Side-chain swaps in a minibinder against a bacterial thioredoxin family protein

A binder for this site has to cover a patch of exposed methionine, phenylalanine and isoleucine side chains while accommodating the charged residues, hydroxyls and loop backbone around it. Burying greasy surface is generally favorable, but a polar group that loses its water needs a new partner. The site belongs to a bacterial thioredoxin family protein, and the binder was a helical minibinder of 92 residues.

The target sequence, possibly one domain of the full protein: MLFRKKEENNENKNTRIKVLGSGCSKCNELEKNTKEVLKDLNIDEEVAHIKDFKEIMKYGVMTTPVLLVDEKILVSGRVPNIKELKELIQENI

The starting binder: SMARRVSRELRRLFRELQRVINMPISLSEKVRLYRRIVRKAVRVYKKAKGSRVGQQRVKNFLQFIKSYLQQKYGDKPEFNEIFDIIDAVLND

All structures and changes in binding described here came from computation, not from experiment.

In the starting model, the binder faced the target with helices 1 and 3. From helix 1, R11, F14 and I21 lay across the target's M57 and M62. From helix 3, N60, F61, F64, S67, Y68 and Q71 followed a strip running from the target's M62 and T63 to its F53. Each swap was made in, and compared with, the best design so far, called the template.

Trial 1 was F61L, on helix 3, and its predicted effect was negative. The phenylalanine had rested against the target's M62, whereas leucine only grazed it. Methionine pairs well with aromatic rings, and the smaller aliphatic side chain probably left it less well covered.

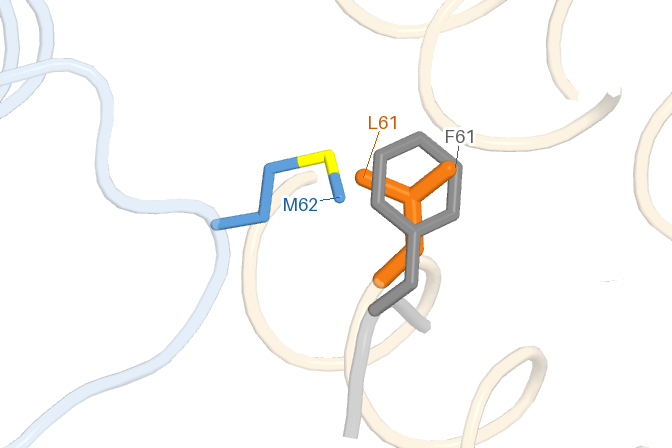
F61L beside the target's M62, with the old side chain in gray, the new one in orange and the target in blue. In every panel, a dashed line is a polar contact in that particular model; the text counts only contacts that most of the models share.

Trial 2, S67W on the same helix, had a strongly negative predicted effect. Serine had sat against the target's F53, and with tryptophan the binder could no longer be placed reliably. The broad, rigid indole may have been too much for this space.

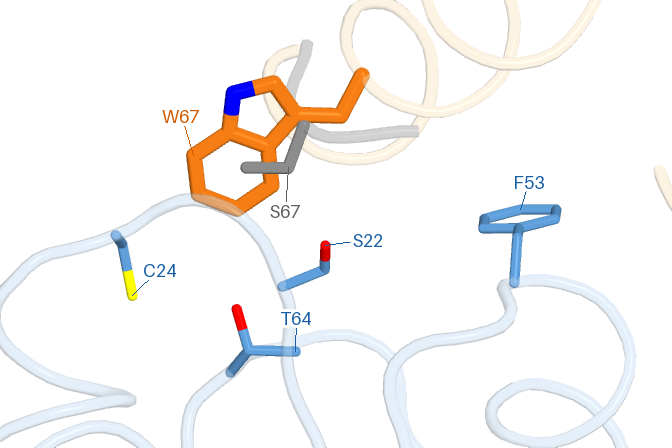
S67W with the target's S22, C24, F53 and T64.

For F64M in trial 3, the predicted effect was large and negative. The binder's F64 occupied the middle of the interface, touching the target's F53, I56, M57, M62, T63 and T64. The variant gave no trustworthy complex. Methionine is hydrophobic too, but a thin, flexible chain presumably could not meet all those surfaces as a ring did.

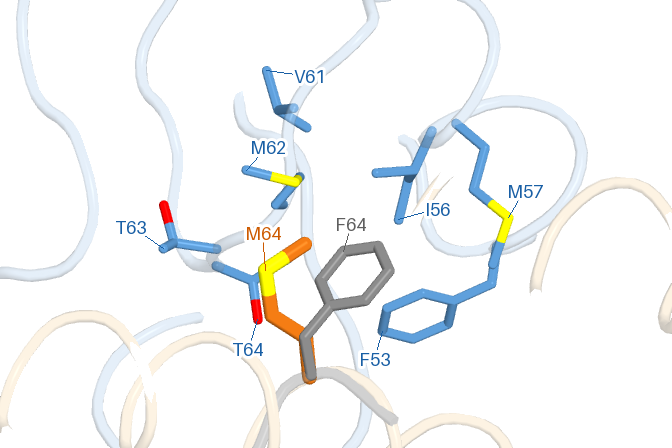
F64M, laid onto the template's pose, among the target's F53, I56, M57 and V61 through T64.

Trial 4 made Q18N on helix 1, with a sharply negative predicted effect. Glutamine had only brushed the target's M57, yet shortening it by one methylene left the binding mode uncertain. So faint a contact does not explain the result, though asparagine's poorer fit to helices may have contributed.

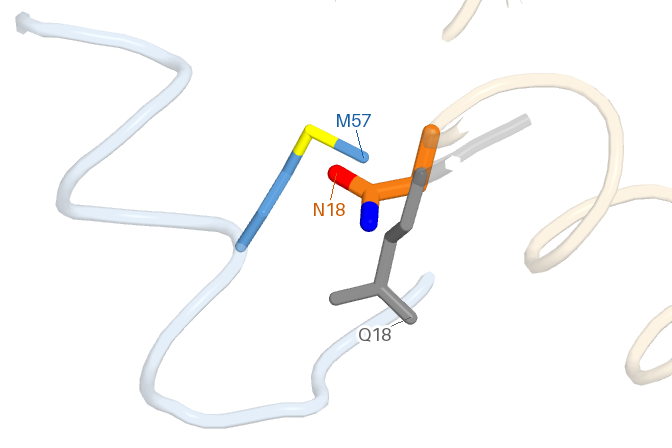
Q18N near the target's M57.

In trial 5 the swap was F14Y, and the predicted effect was strongly negative. On helix 1, F14 had bridged the target's M57 and M62, and the tyrosine variant found no convincing placement. The only addition was a hydroxyl, which suggests that this spot between methionines had little tolerance for extra length or polarity.

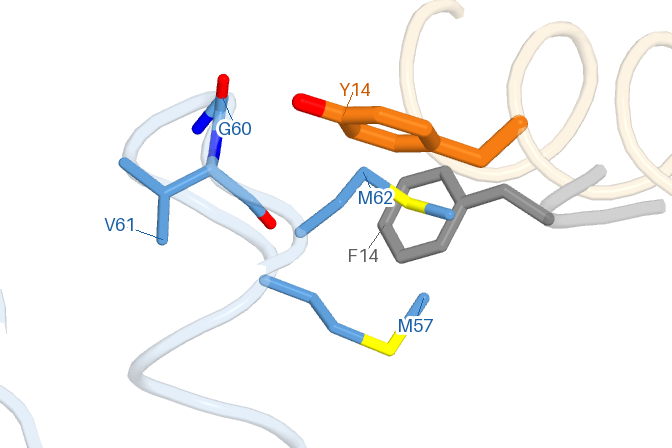
F14Y with the target's M57, G60, V61 and M62.

Trial 6 introduced Q18V, and the predicted effect was positive. Where glutamine had skimmed the target's M57, valine made no persistent contact with the target, so direct packing does not account for the gain. A compact nonpolar residue may have settled better among its neighbors in the binder. Helix preference alone cannot be the story, since valine, like asparagine, is a weaker helix former than glutamine. V18 became part of the template.

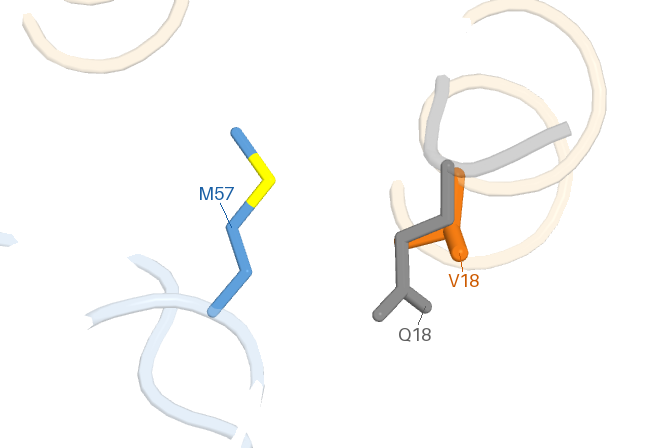
Q18V near the target's M57.

N60D on helix 3, in trial 7, had a positive predicted effect. In this template N60 made only glancing contact with the target's M62 and T63, and aspartate did the same. The contacts therefore offer no explanation. One possibility is that a negative charge suited a binder rich in arginine and lysine. The template now carried V18 and D60.

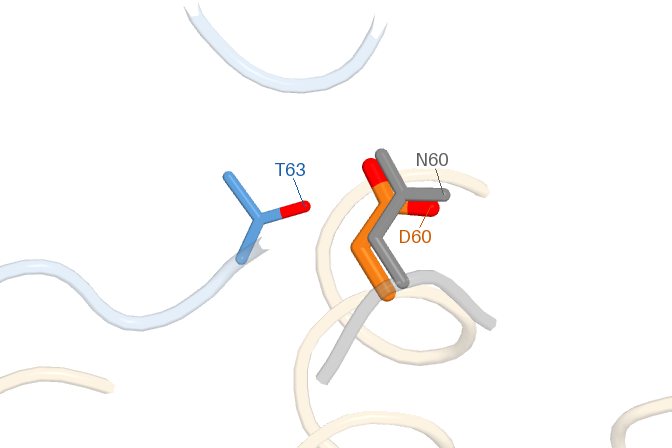
N60D beside the target's T63.

Trial 8 tested F14T, whose predicted effect was heavily negative. By now the binder's F14 lay against the target's G60 as well as M57 and M62. With threonine, no dependable complex emerged. A short, polar, branched side chain probably could not span the methionines.

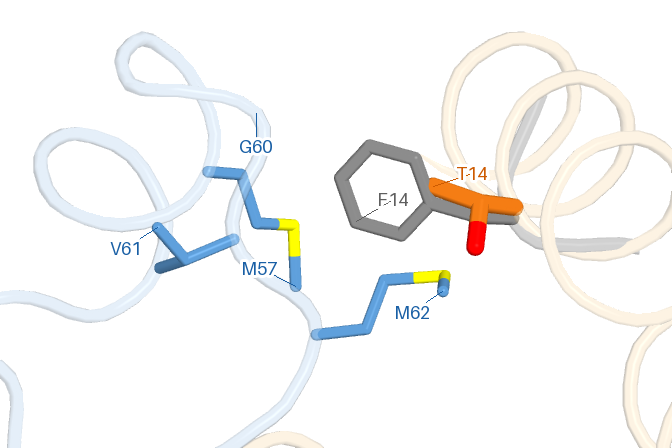
F14T, laid onto the template's pose, with the target's M57, G60, V61 and M62.

With R11M on helix 1 in trial 9, the predicted effect was negative by a wide margin. Arginine had both leaned on the target's M62 and donated a hydrogen bond to the backbone of its G60. Methionine kept the packing but lost the bond, and the binder's F64 also lost touch with the target's V61. The arginine's polar tip thus seems to have helped hold this target loop against the binder.

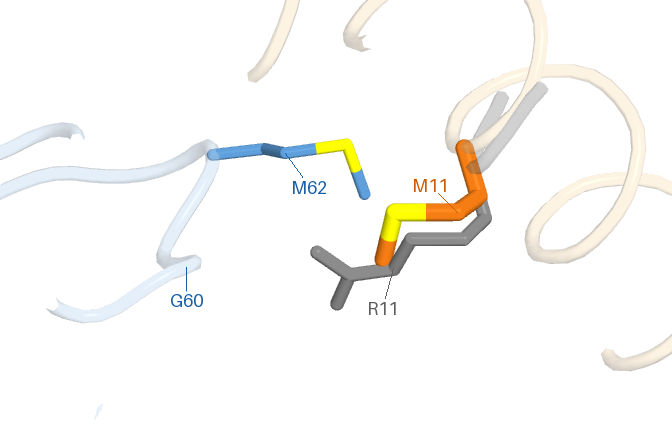
R11M with the target's G60 and M62.

Trial 10 repeated F14Y in the updated template, and the predicted effect was again strongly negative. This time there was a pose to examine. Tyrosine stayed against the target's M57 and M62 and hydrogen-bonded to the backbone of M57 and V61, while the binder's D60 gained packing against the target's T63. However, the binder's R11 lost its bond to the target's G60, and F64 lost its contact with the target's V61. Satisfying the hydroxyl apparently disturbed a better arrangement, a reminder that new hydrogen bonds must be weighed against what they displace.

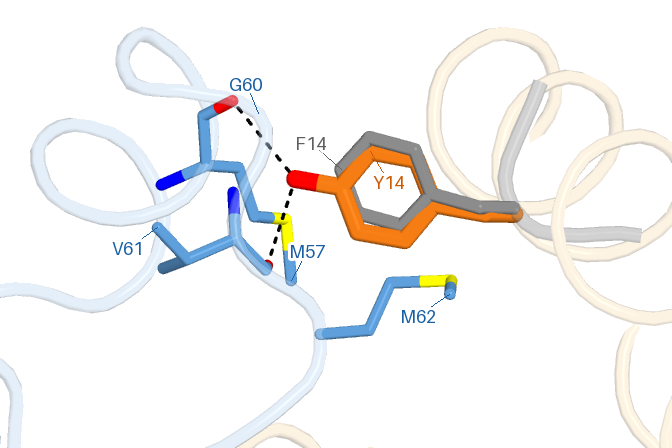
F14Y in the updated template, with the target's M57, G60, V61 and M62.

Trial 11 was F61W, and it had a large negative predicted effect. Phenylalanine had covered the target's M62, but the tryptophan variant had no well-defined position on the target. Taken with leucine, this suggests that the size of the side chain mattered, and that aromatic character was not enough.

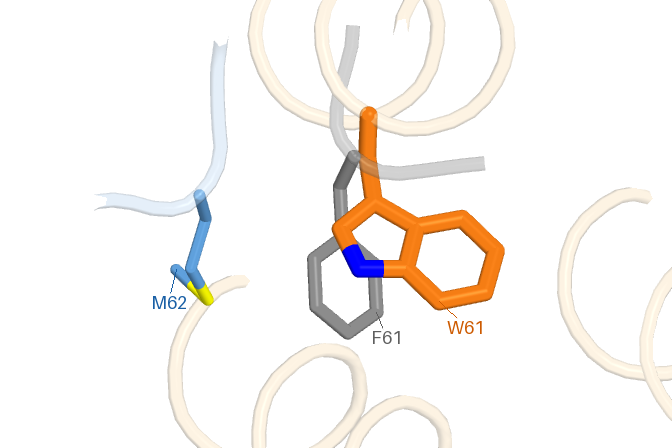
F61W beside the target's M62.

The predicted effect of F64Y, in trial 12, was severely negative. The template's ring was surrounded by the target's F53, I56, M57 and the loop from V61 to T64, and the variant could not be placed with confidence. In so enclosed a position, a hydroxyl would probably clash or be buried without a partner.

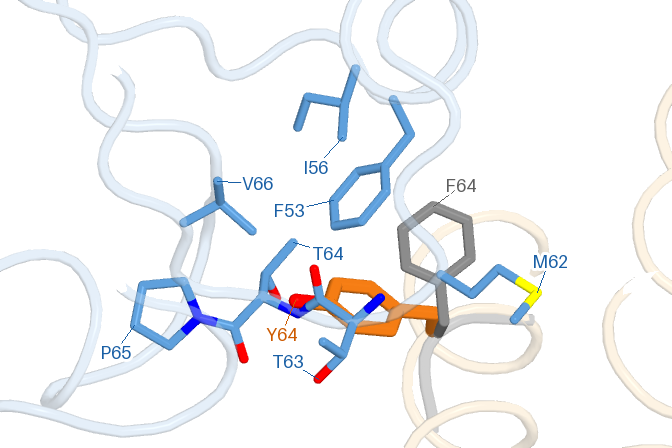
F64Y, laid onto the template's pose, with the target's F53, I56 and M62 through V66.

Trial 13 made F64I, also with a strongly negative predicted effect. The same broad set of contacts was at stake, and no reliable complex resulted. Isoleucine is shorter and branches near the backbone. Along with methionine and tyrosine, it pointed to a pocket closely matched to a plain phenyl ring.

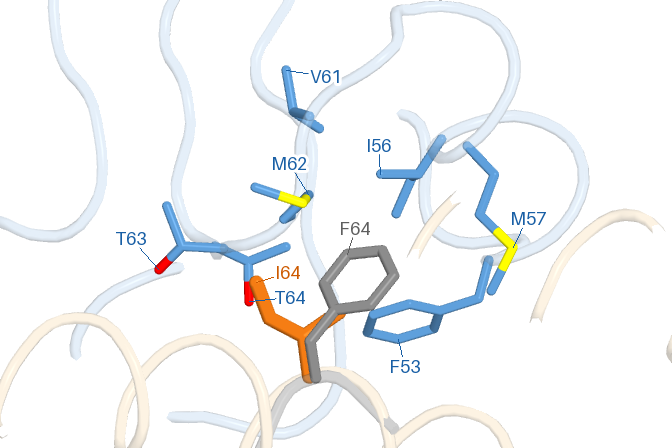
F64I, laid onto the template's pose, among the target's F53, I56, M57 and V61 through T64.

In trial 14, Q71L on helix 3 produced a large negative predicted effect. Glutamine had hydrogen-bonded to the backbone of the target's K51 and F53 while resting against D52. Leucine cannot make such bonds, and the binding mode became uncertain, as though this end of the helix had lost its anchor.

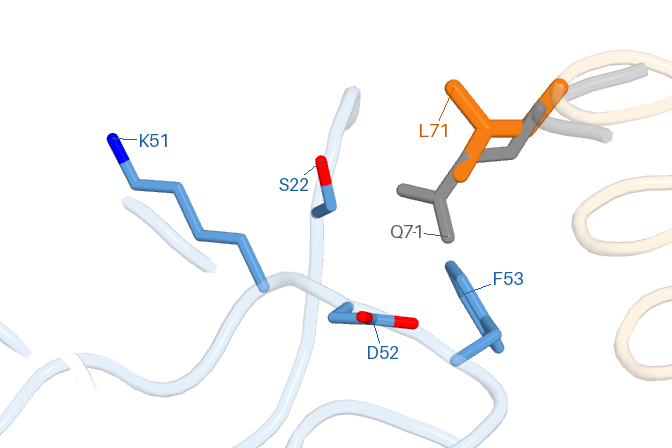
Q71L, laid onto the template's pose, with the target's S22, K51, D52 and F53.

F14Q followed in trial 15, and its predicted effect was steeply negative. The ring's contacts with the target's M57, G60 and M62 gave way to a model too uncertain to read. Glutamine has reasonable reach, but its amide was probably a poor partner for methionines.

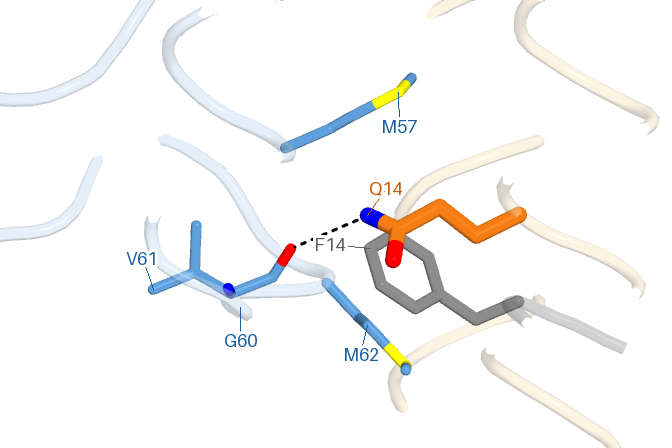
F14Q with the target's M57, G60, V61 and M62.

Trial 16, F14E, likewise had a strongly negative predicted effect. No credible pose remained once the ring between the target's M57 and M62 was gone. Burying a carboxylate there would be expected to cost much hydration for little packing in return.

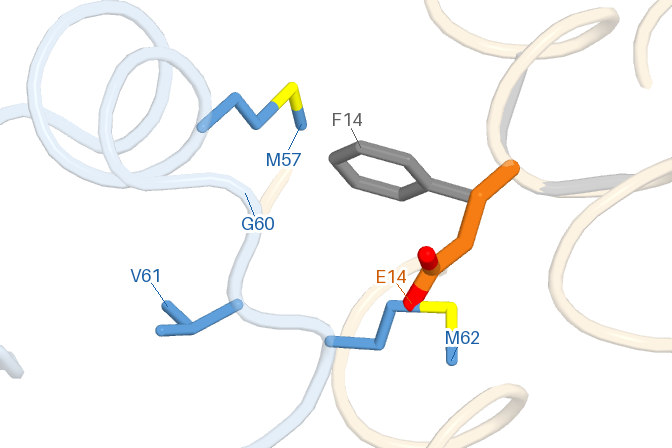
F14E, laid onto the template's pose, with the target's M57, G60, V61 and M62.

For trial 17 the swap was F61P, and the predicted effect was large and negative. It removed the ring that lay on the target's M62, and the binder had no settled placement. Proline also lacks the backbone NH needed within a helix, so it may have distorted helix 3 just one turn from F64.

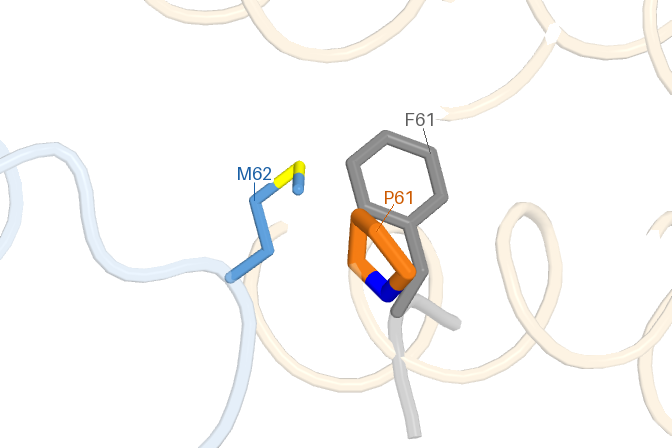
F61P beside the target's M62.

Trial 18 made S67L, with a positive predicted effect. Serine had touched the target's F53, and leucine kept that contact while also reaching the target's G23. The gain plausibly came from covering more nonpolar surface at the rim. Tryptophan had fared very differently here, albeit in an earlier template, which suggests room for moderate bulk only. L67 joined V18 and D60 in the template.

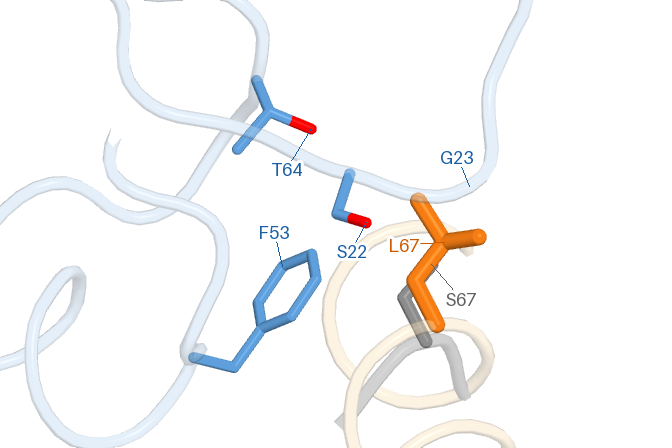
S67L with the target's S22, G23, F53 and T64.

Q71M, in trial 19, had a strongly negative predicted effect. Methionine still lay against the target's F53, but the hydrogen bonds to the backbone of K51 and F53 were gone. Elsewhere, the binder's I21 parted from the target's K54, and its F64 from the target's I56. As with leucine at this position, hydrophobic bulk seemed unable to replace an amide that held the helix in register.

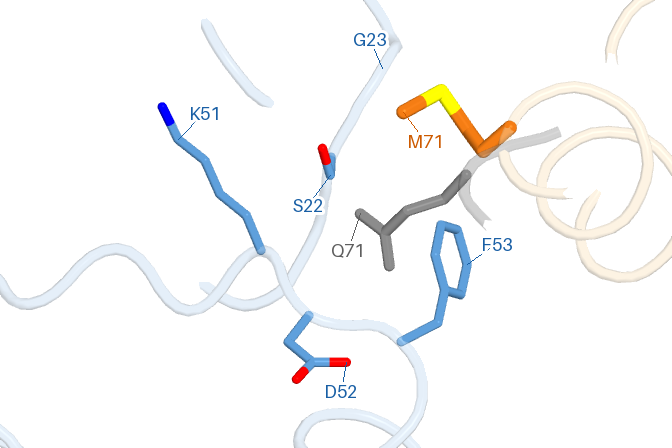
Q71M with the target's S22, G23, K51, D52 and F53.

The best design overall was the template from trial 18, carrying Q18V, N60D and S67L. Its predicted binding ranked far above that of the start, and its interface was modelled with confidence.

Its sequence: SMARRVSRELRRLFRELVRVINMPISLSEKVRLYRRIVRKAVRVYKKAKGSRVGQQRVKDFLQFIKLYLQQKYGDKPEFNEIFDIIDAVLND

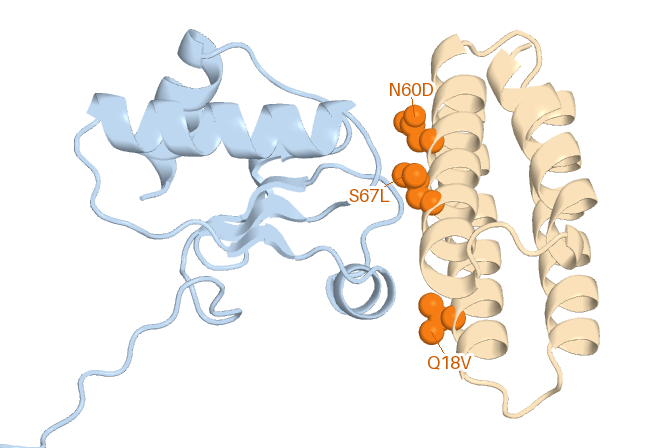
The whole final complex, with the target in pale blue, the binder in pale orange and the side chains that differ from the start as orange spheres.

Against this target, the predictions favor a core of phenylalanines with a hydrogen-bonding anchor at each end. The binder's F64 sits between the target's helical F53, I56 and M57 and its V61 to T64 loop, F14 spans the target's M57 and M62, and F61 adds cover on that same M62. Around them, the binder's L10 meets the target's M62, I21 meets its K54 and M57, and Y68 meets its F53 and M57, though these supporting positions were never varied. The anchors are the binder's R11, bonded to the target backbone at G60, and Q71, bonded to the target backbone at K51 and F53.

The modelled gains lie at the margins of the binder's interface: a medium-sized aliphatic residue at 67 and, for less evident reasons, valine at 18 and aspartate at 60. The predictions argue against resizing the core rings or making them polar, even by one hydroxyl, and against trading either anchor for a hydrophobic side chain. They also disfavor tryptophan at 67, asparagine at 18 and proline at 61.